A nanobody against a FimD/PapC C-terminal domain

We began with a 119-residue nanobody lying against strands and loops of a FimD/PapC C-terminal domain-containing protein from Morganellaceae. The structures and the changes in binding were all predicted computationally, and none was confirmed by measurement.

Target: MKKGYKLLITLKTPDNKEIPLGAKATMGGDTEYLVSNFNTLYFIADKEKGDIRVTWKQDGNMQQCIIRYDITGTLPTNGIYITKLNCQREI

Starting nanobody: QVQLVESGGGLVQAGGSLRLSCAASGIIGSINASGWYRQAPGKERELVAGIAYFFDLEYYADSVKGRFTISRDNAKNTVYLQMNSLKPEDTAVYYCAALVFFSVIKEYWGQGTQVTVSS

Computed backbone of the complex, before any changes:
Amino acid sequence: MKKGYKLLITLKTPDNKEIPLGAKATMGGDTEYLVSNFNTLYFIADKEKGDIRVTWKQDGNMQQCIIRYDITGTLPTNGIYITKLNCQREI
Amino acid sequence: QVQLVESGGGLVQAGGSLRLSCAASGIIGSINASGWYRQAPGKERELVAGIAYFFDLEYYADSVKGRFTISRDNAKNTVYLQMNSLKPEDTAVYYCAALVFFSVIKEYWGQGTQVTVSS
């Protein structure tokens, strides 16, 4: 049985700017998800915790931030894990 | 069929106010977020304000902070944008957008309403 953890993530950025529509989110596999309006990401994860890399182009330059999530021991709402997470620029 | 209908746009002089409304109909599932984008001629569409419903988290473009206020009425499935201290540079077509979840998340857009701010 394949477990998929359905995450509905509201993203916060350090500068409070919206991540551009169509920014790509991945955990390093072949599957990519798109960031929706209002910094909202729907992501199906294989694990209860991990790092999601979000990438986009801004003024011709690649930008990224990292979401670190952990839903271990939490309960979903109607089968969905709803959370608010910072998308952090790496040093 | 989800439909978003904007209202409240128009012509207003600088320093004036307008209140935009966006009524959602045909909702199956739940609205997770909604708000407003705008597009001036020759420019890319940009976020104006949004609200993430589950957390009541509000987003504002820097250019409108302190002047615009987003709010919602869940009973009417309606989101509002109160626009105060309007400037000519606020002139644009304003689009309502909503994210609706029913087994998957879907993005919906209104047809847009014109806001024109004269000096």

Numbering runs sequentially along each chain, without an antibody scheme. The nanobody surrounded target F38 with A33, Y59, A97, L99 and the framework residues Y37 and L47, and its Y37 hydrogen-bonded to target E18 and N37. In CDR2, F54 and F55 met target I82, while in CDR3, F101 and I105 met target Y42. Each design was made by mutating the incumbent, the best nanobody so far, and was compared with it.

1. Relative to the starting design, S34->N/Y59->D was predicted to disfavor complex formation. S34 in CDR1 had grazed target F38, and Y59 in CDR2 had rested against it. Aspartate is a poor partner for a phenyl ring, which may have mattered, but the variant had no reliable pose to inspect. We kept the starting design.

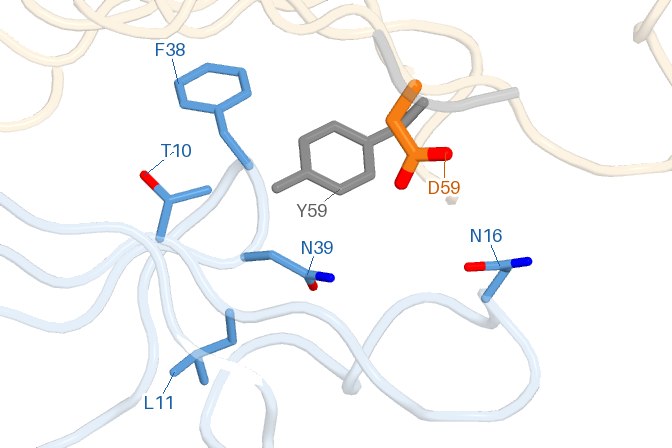
Y59->D near target N16, F38 and N39, with the old side chain gray, the new one orange and target residues blue. The close-ups each come from a single predicted structure, whose polar contacts are dashed; the text counts only contacts that most of the models share.

2. With G50->S/I105->L, the predicted result was an improvement in binding. Serine brought CDR2 position 50 snugly against target F38. In CDR3, isoleucine had touched only target Y42, whereas leucine, branching farther from the backbone, also reached L8 and T40. That broader coverage plausibly outweighed binder L57 losing target K12. This became the incumbent.

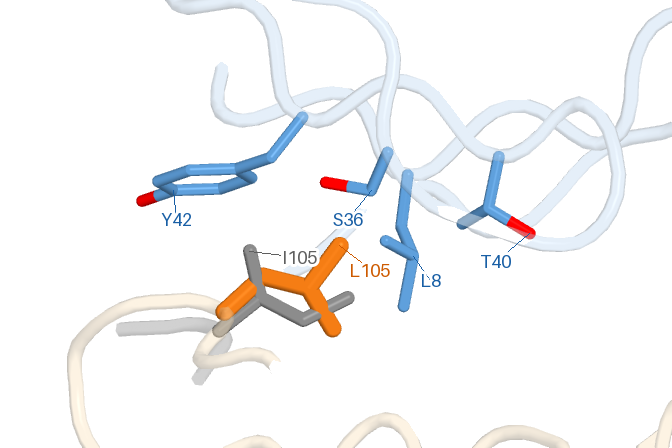
I105->L beside target L8, T40 and Y42.

3. Versus the incumbent, G35->L/A98->V was probably a much weaker binder. Both small residues, in CDR1 and CDR3 respectively, had just brushed target F38. No dependable pose emerged, so crowding by the larger side chains was only an inference.

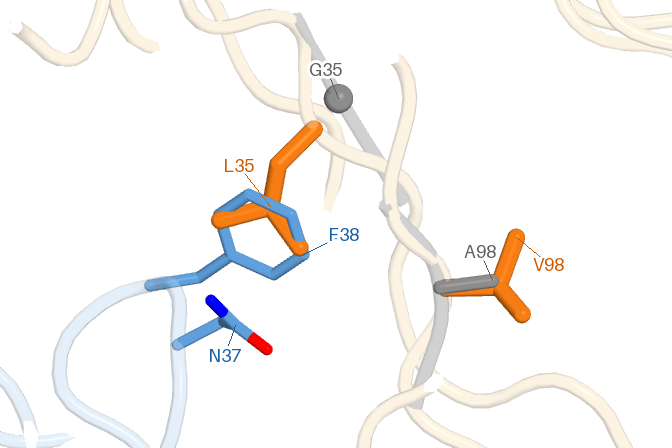
G35->L/A98->V overlaid on the earlier pose, near target N37 and F38.

4. F55->I/Y59->L came out behind the incumbent in predicted binding. The F55 ring had spanned target T10, I82, T83 and K84; isoleucine kept only T10 and K84. Y59, by now resting on target N16, gave way to a leucine with no lasting contact. New contacts from binder N32 and E107 apparently did not compensate.

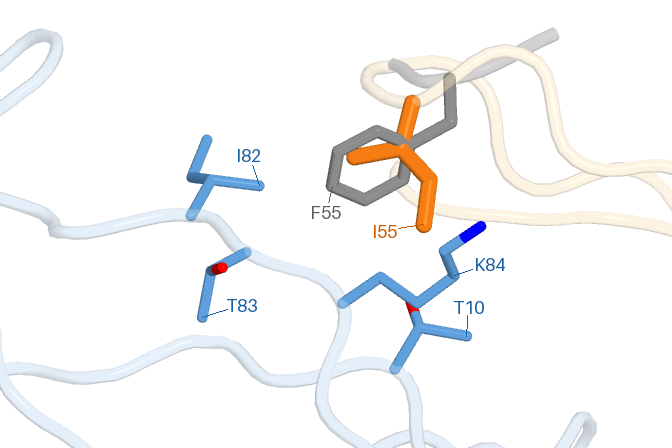
F55->I beside target T10, I82, T83 and K84.

5. Against the target, N32->S/F55->M made for an essentially unchanged binder in the model. CDR1 position 32 remained marginal, grazing target L8. Flexible methionine lost target I82 but held T10, T83 and K84, and binder L57 picked up K84. A ring at 55 seemed dispensable, though the incumbent stayed.

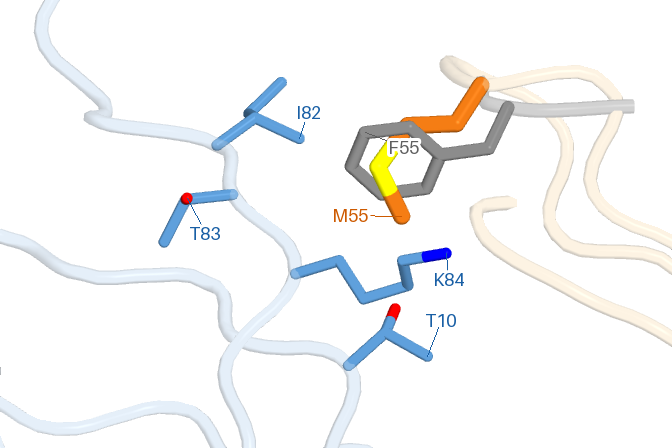
F55->M beside target T10, I82, T83 and K84.

6. G35->E/A98->W/L99->V was predicted to strongly disfavor complex formation, and gave no trustworthy pose. It put charge and bulk beside target F38 while shortening L99, the CDR3 residue that had covered target S36, N37, F38 and T40. Any of these changes could have been responsible.

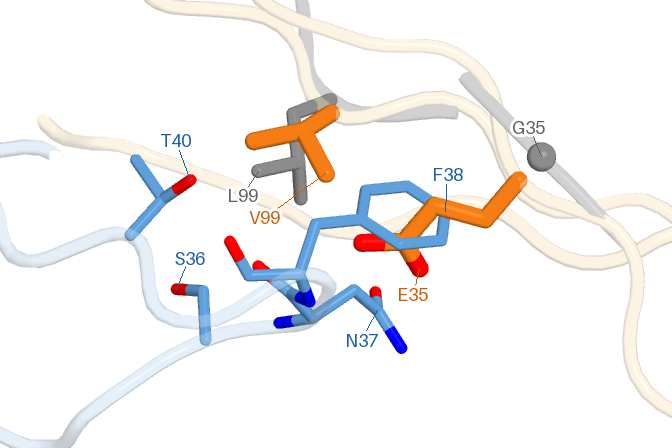
L99->V and G35->E overlaid on the earlier pose, near target S36, N37, F38 and T40.

7. With F55->H/Y59->N, the expected result was little change in binding. Histidine held target T83 and K84 but released T10 and I82, and asparagine gave up target N16. The contacts did not explain why these losses were tolerated, and the incumbent remained.

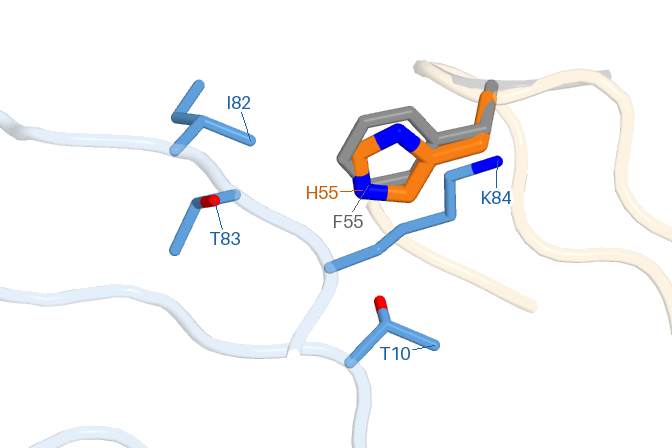
F55->H beside target T10, I82, T83 and K84.

8. Versus the incumbent, Y59->R/S103->R was predicted to be the stronger binder. Where tyrosine had leaned on target N16, arginine hydrogen-bonded to the backbone of N16 and K17. Its long side chain and multiple donors suit a loop's exposed carbonyls. CDR3 position 103 only skimmed target Y42 before and after, making R59 the likelier contributor. We carried both forward.

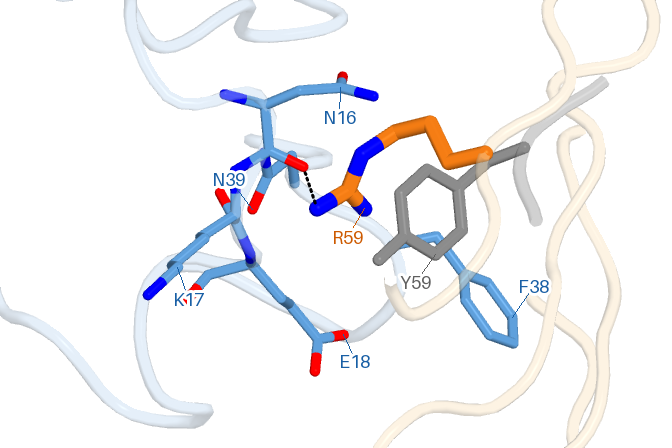
Y59->R beside target N16, K17, E18 and N39.

9. G35->Y/F55->Y fell far behind the incumbent in predicted binding, with no reliable pose. Position 55, facing the patch around target T83, gained only a hydroxyl, whereas position 35 gained a whole ring beside target F38. Crowding at 35 seemed the likelier cause.

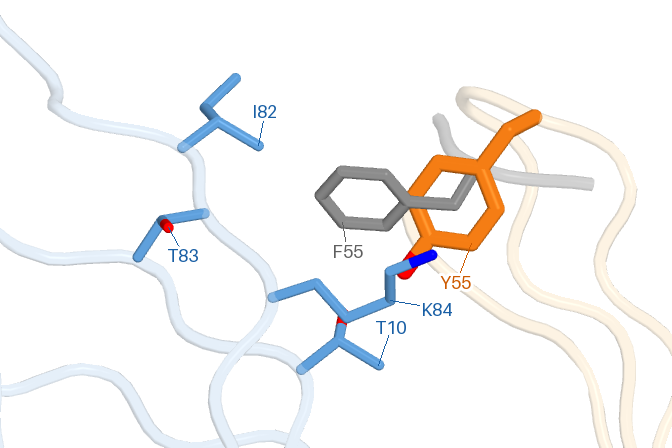
F55->Y overlaid on the earlier pose, near target T10, I82, T83 and K84.

10. L57->K/R59->K made for a much worse predicted binder, whose placement was uncertain. L57 in CDR2 had lain at the edge of target T10, K12 and K84, so a lysine there risked repulsion. Lysine at 59 kept the charge but lacked the guanidinium group that had bonded to the target backbone.

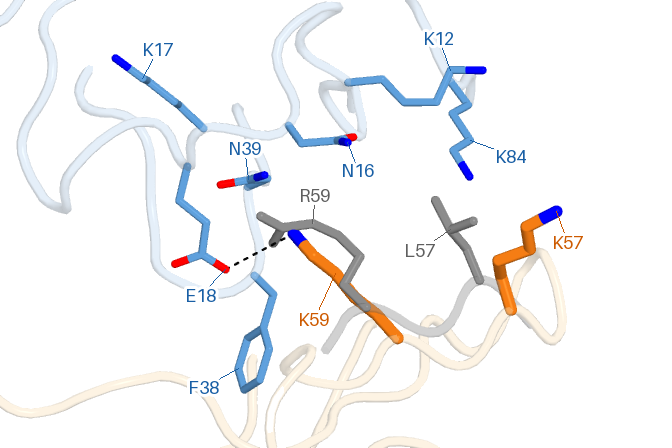
L57->K/R59->K near target K12, N16, K17 and K84.

11. Relative to the incumbent, S50->R/F101->Y was expected to disfavor complex formation sharply. S50 had sat against target F38, perhaps leaving no room for arginine. F101 had nestled against target Y42 and I80, where an added hydroxyl might be awkward to accommodate. Without a credible pose, neither explanation could be checked.

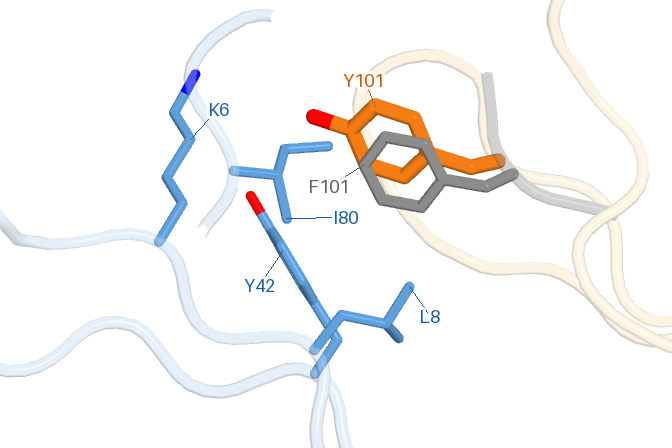
F101->Y near target L8, Y42 and I80.

12. With S50->G/E107->T, the prediction was improved binding. Restoring glycine loosened the contact with target F38, so serine at 50 was evidently not essential. In CDR3, glutamate had hydrogen-bonded to target S36; the shorter, neutral threonine bonded to N37 instead. Binder L99 lost target N37, but binder L57 regained target K12, and binder D62 formed a salt bridge with target K17. This became the incumbent.

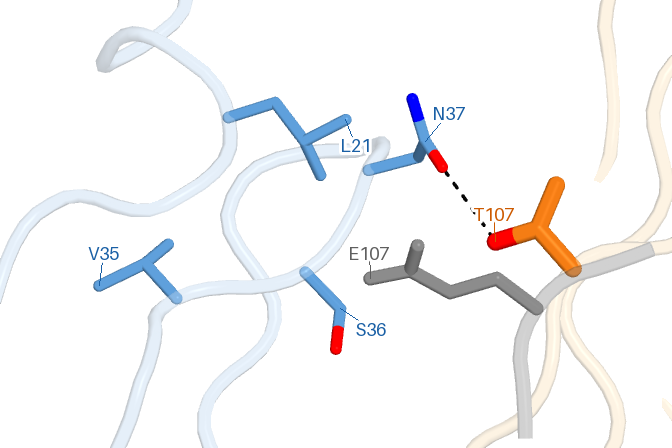
E107->T beside target S36 and N37.

13. Versus that incumbent, F54->I/L99->F was probably a far weaker binder. It removed the ring on target I82 and inserted one where leucine had fitted among target S36, F38 and T40. Both swaps stayed hydrophobic, suggesting that shape mattered, although the pose was unresolved.

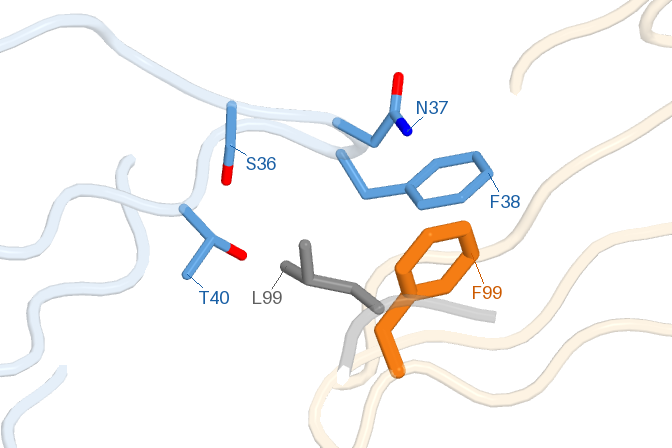
L99->F near target S36, N37, F38 and T40.

14. G35->N/F54->H/F101->Y came out far behind in predicted binding and could not be placed with confidence. It again added a side chain beside target F38, and it made the rings facing target I82 and Y42 more polar. Crowding or poorer hydrophobic contact could each have accounted for the loss.

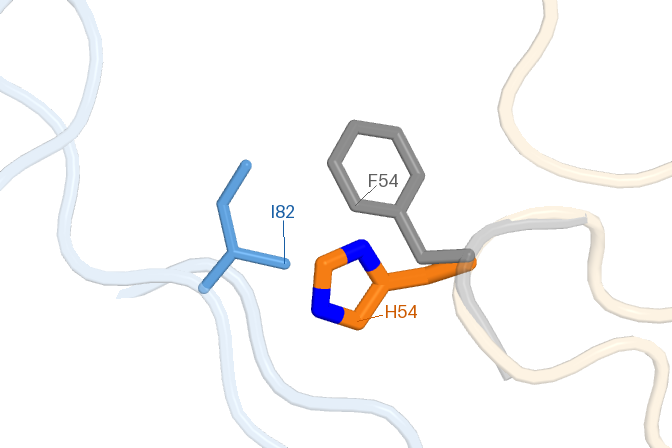
F54->H overlaid on the earlier pose, near target I82.

15. Against the target, A33->R/S34->G made for a much poorer binder in the model, with no convincing pose. The methyl group of A33 in CDR1 had rested on target F38. Arginine may have been too large and charged there, while glycine next door may have loosened the backbone.

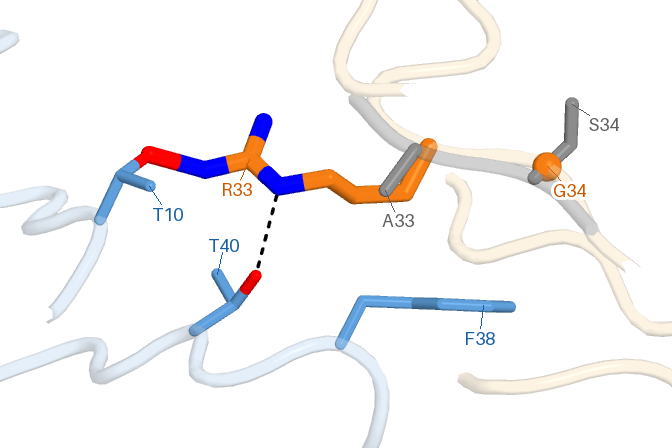
A33->R/S34->G near target T10, F38 and T40.

16. F55->V/L105->I was predicted to leave complex formation about unaffected. Valine lost target I82 but kept T10, T83 and K84, and a backbone hydrogen bond to K84 appeared. Isoleucine at 105 gave up target L8 and T40. Elsewhere, binder R59 and L99 lost contacts while N32 and T107 gained some, perhaps balancing the account. We kept the incumbent.

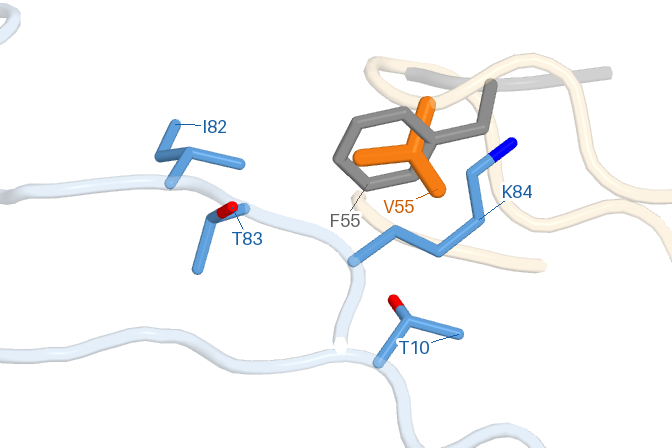
F55->V beside target T10, I82, T83 and K84.

17. With F101->M/L105->S/T107->N, the predicted result was a large loss of binding. These CDR3 mutations shrank both hydrophobic side chains on target Y42 and replaced the threonine bonded to target N37. No firm pose remained, but uncovering the surface around Y42 was a plausible cause.

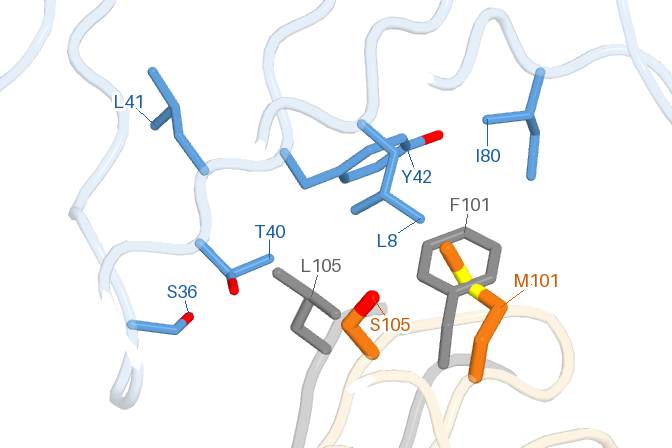
L105->S and F101->M overlaid on the earlier pose, near target L8, T40, Y42 and I80.

18. Versus the incumbent, N32->I/S34->M/F55->W was predicted to be the stronger binder. Isoleucine settled on target L8, a hydrophobic partner that asparagine had only grazed. Tryptophan preserved contact with target T10, I82, T83 and K84 and, having an indole NH that phenylalanine lacks, added a hydrogen bond to T10. Position 34 still hardly touched target F38. We kept all three, without knowing their separate contributions.

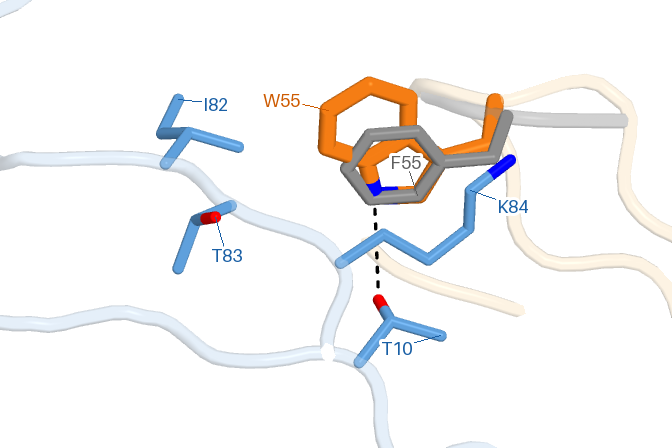
F55->W beside target T10, I82, T83 and K84.

That design was the best overall, with a confidently modelled interface and far better predicted binding than the start. It carried N32->I/S34->M/F55->W/Y59->R/S103->R/I105->L/E107->T.

Final nanobody: QVQLVESGGGLVQAGGSLRLSCAASGIIGSIIAMGWYRQAPGKERELVAGIAYFWDLERYADSVKGRFTISRDNAKNTVYLQMNSLKPEDTAVYYCAALVFFRVLKTYWGQGTQVTVSS

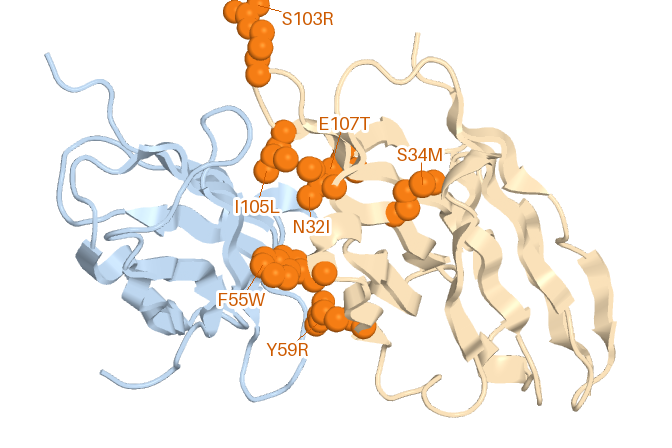
The final complex, with the target pale blue, the binder pale orange and side chains differing from the start as orange spheres.

So what did this target want? Because mutations always came in groups, the preferences at single positions were inferences. Around target F38, the predictions favored small binder residues at 33, 35, 50, 97 and 98, enclosed by Y37, L47 and L99. Along the target's hydrophobic surface, they favored I32 and L105 on L8, F101 and L105 on Y42, and F54 on I82. Binder position 55 tolerated several side chains, with tryptophan offering both broad coverage and a hydrogen bond.

For polar contacts, the predictions favored keeping binder Y37 bonded to target E18 and N37, threonine at 107 for target N37, and arginine at 59, which finally rested on target N39. They argued against bulk or charge crowding target F38, especially at binder position 35, where every replacement of glycine accompanied a large predicted loss. They also counseled caution with lysine at 57, near the target's own lysines, and with replacing binder F54, L99 or F101.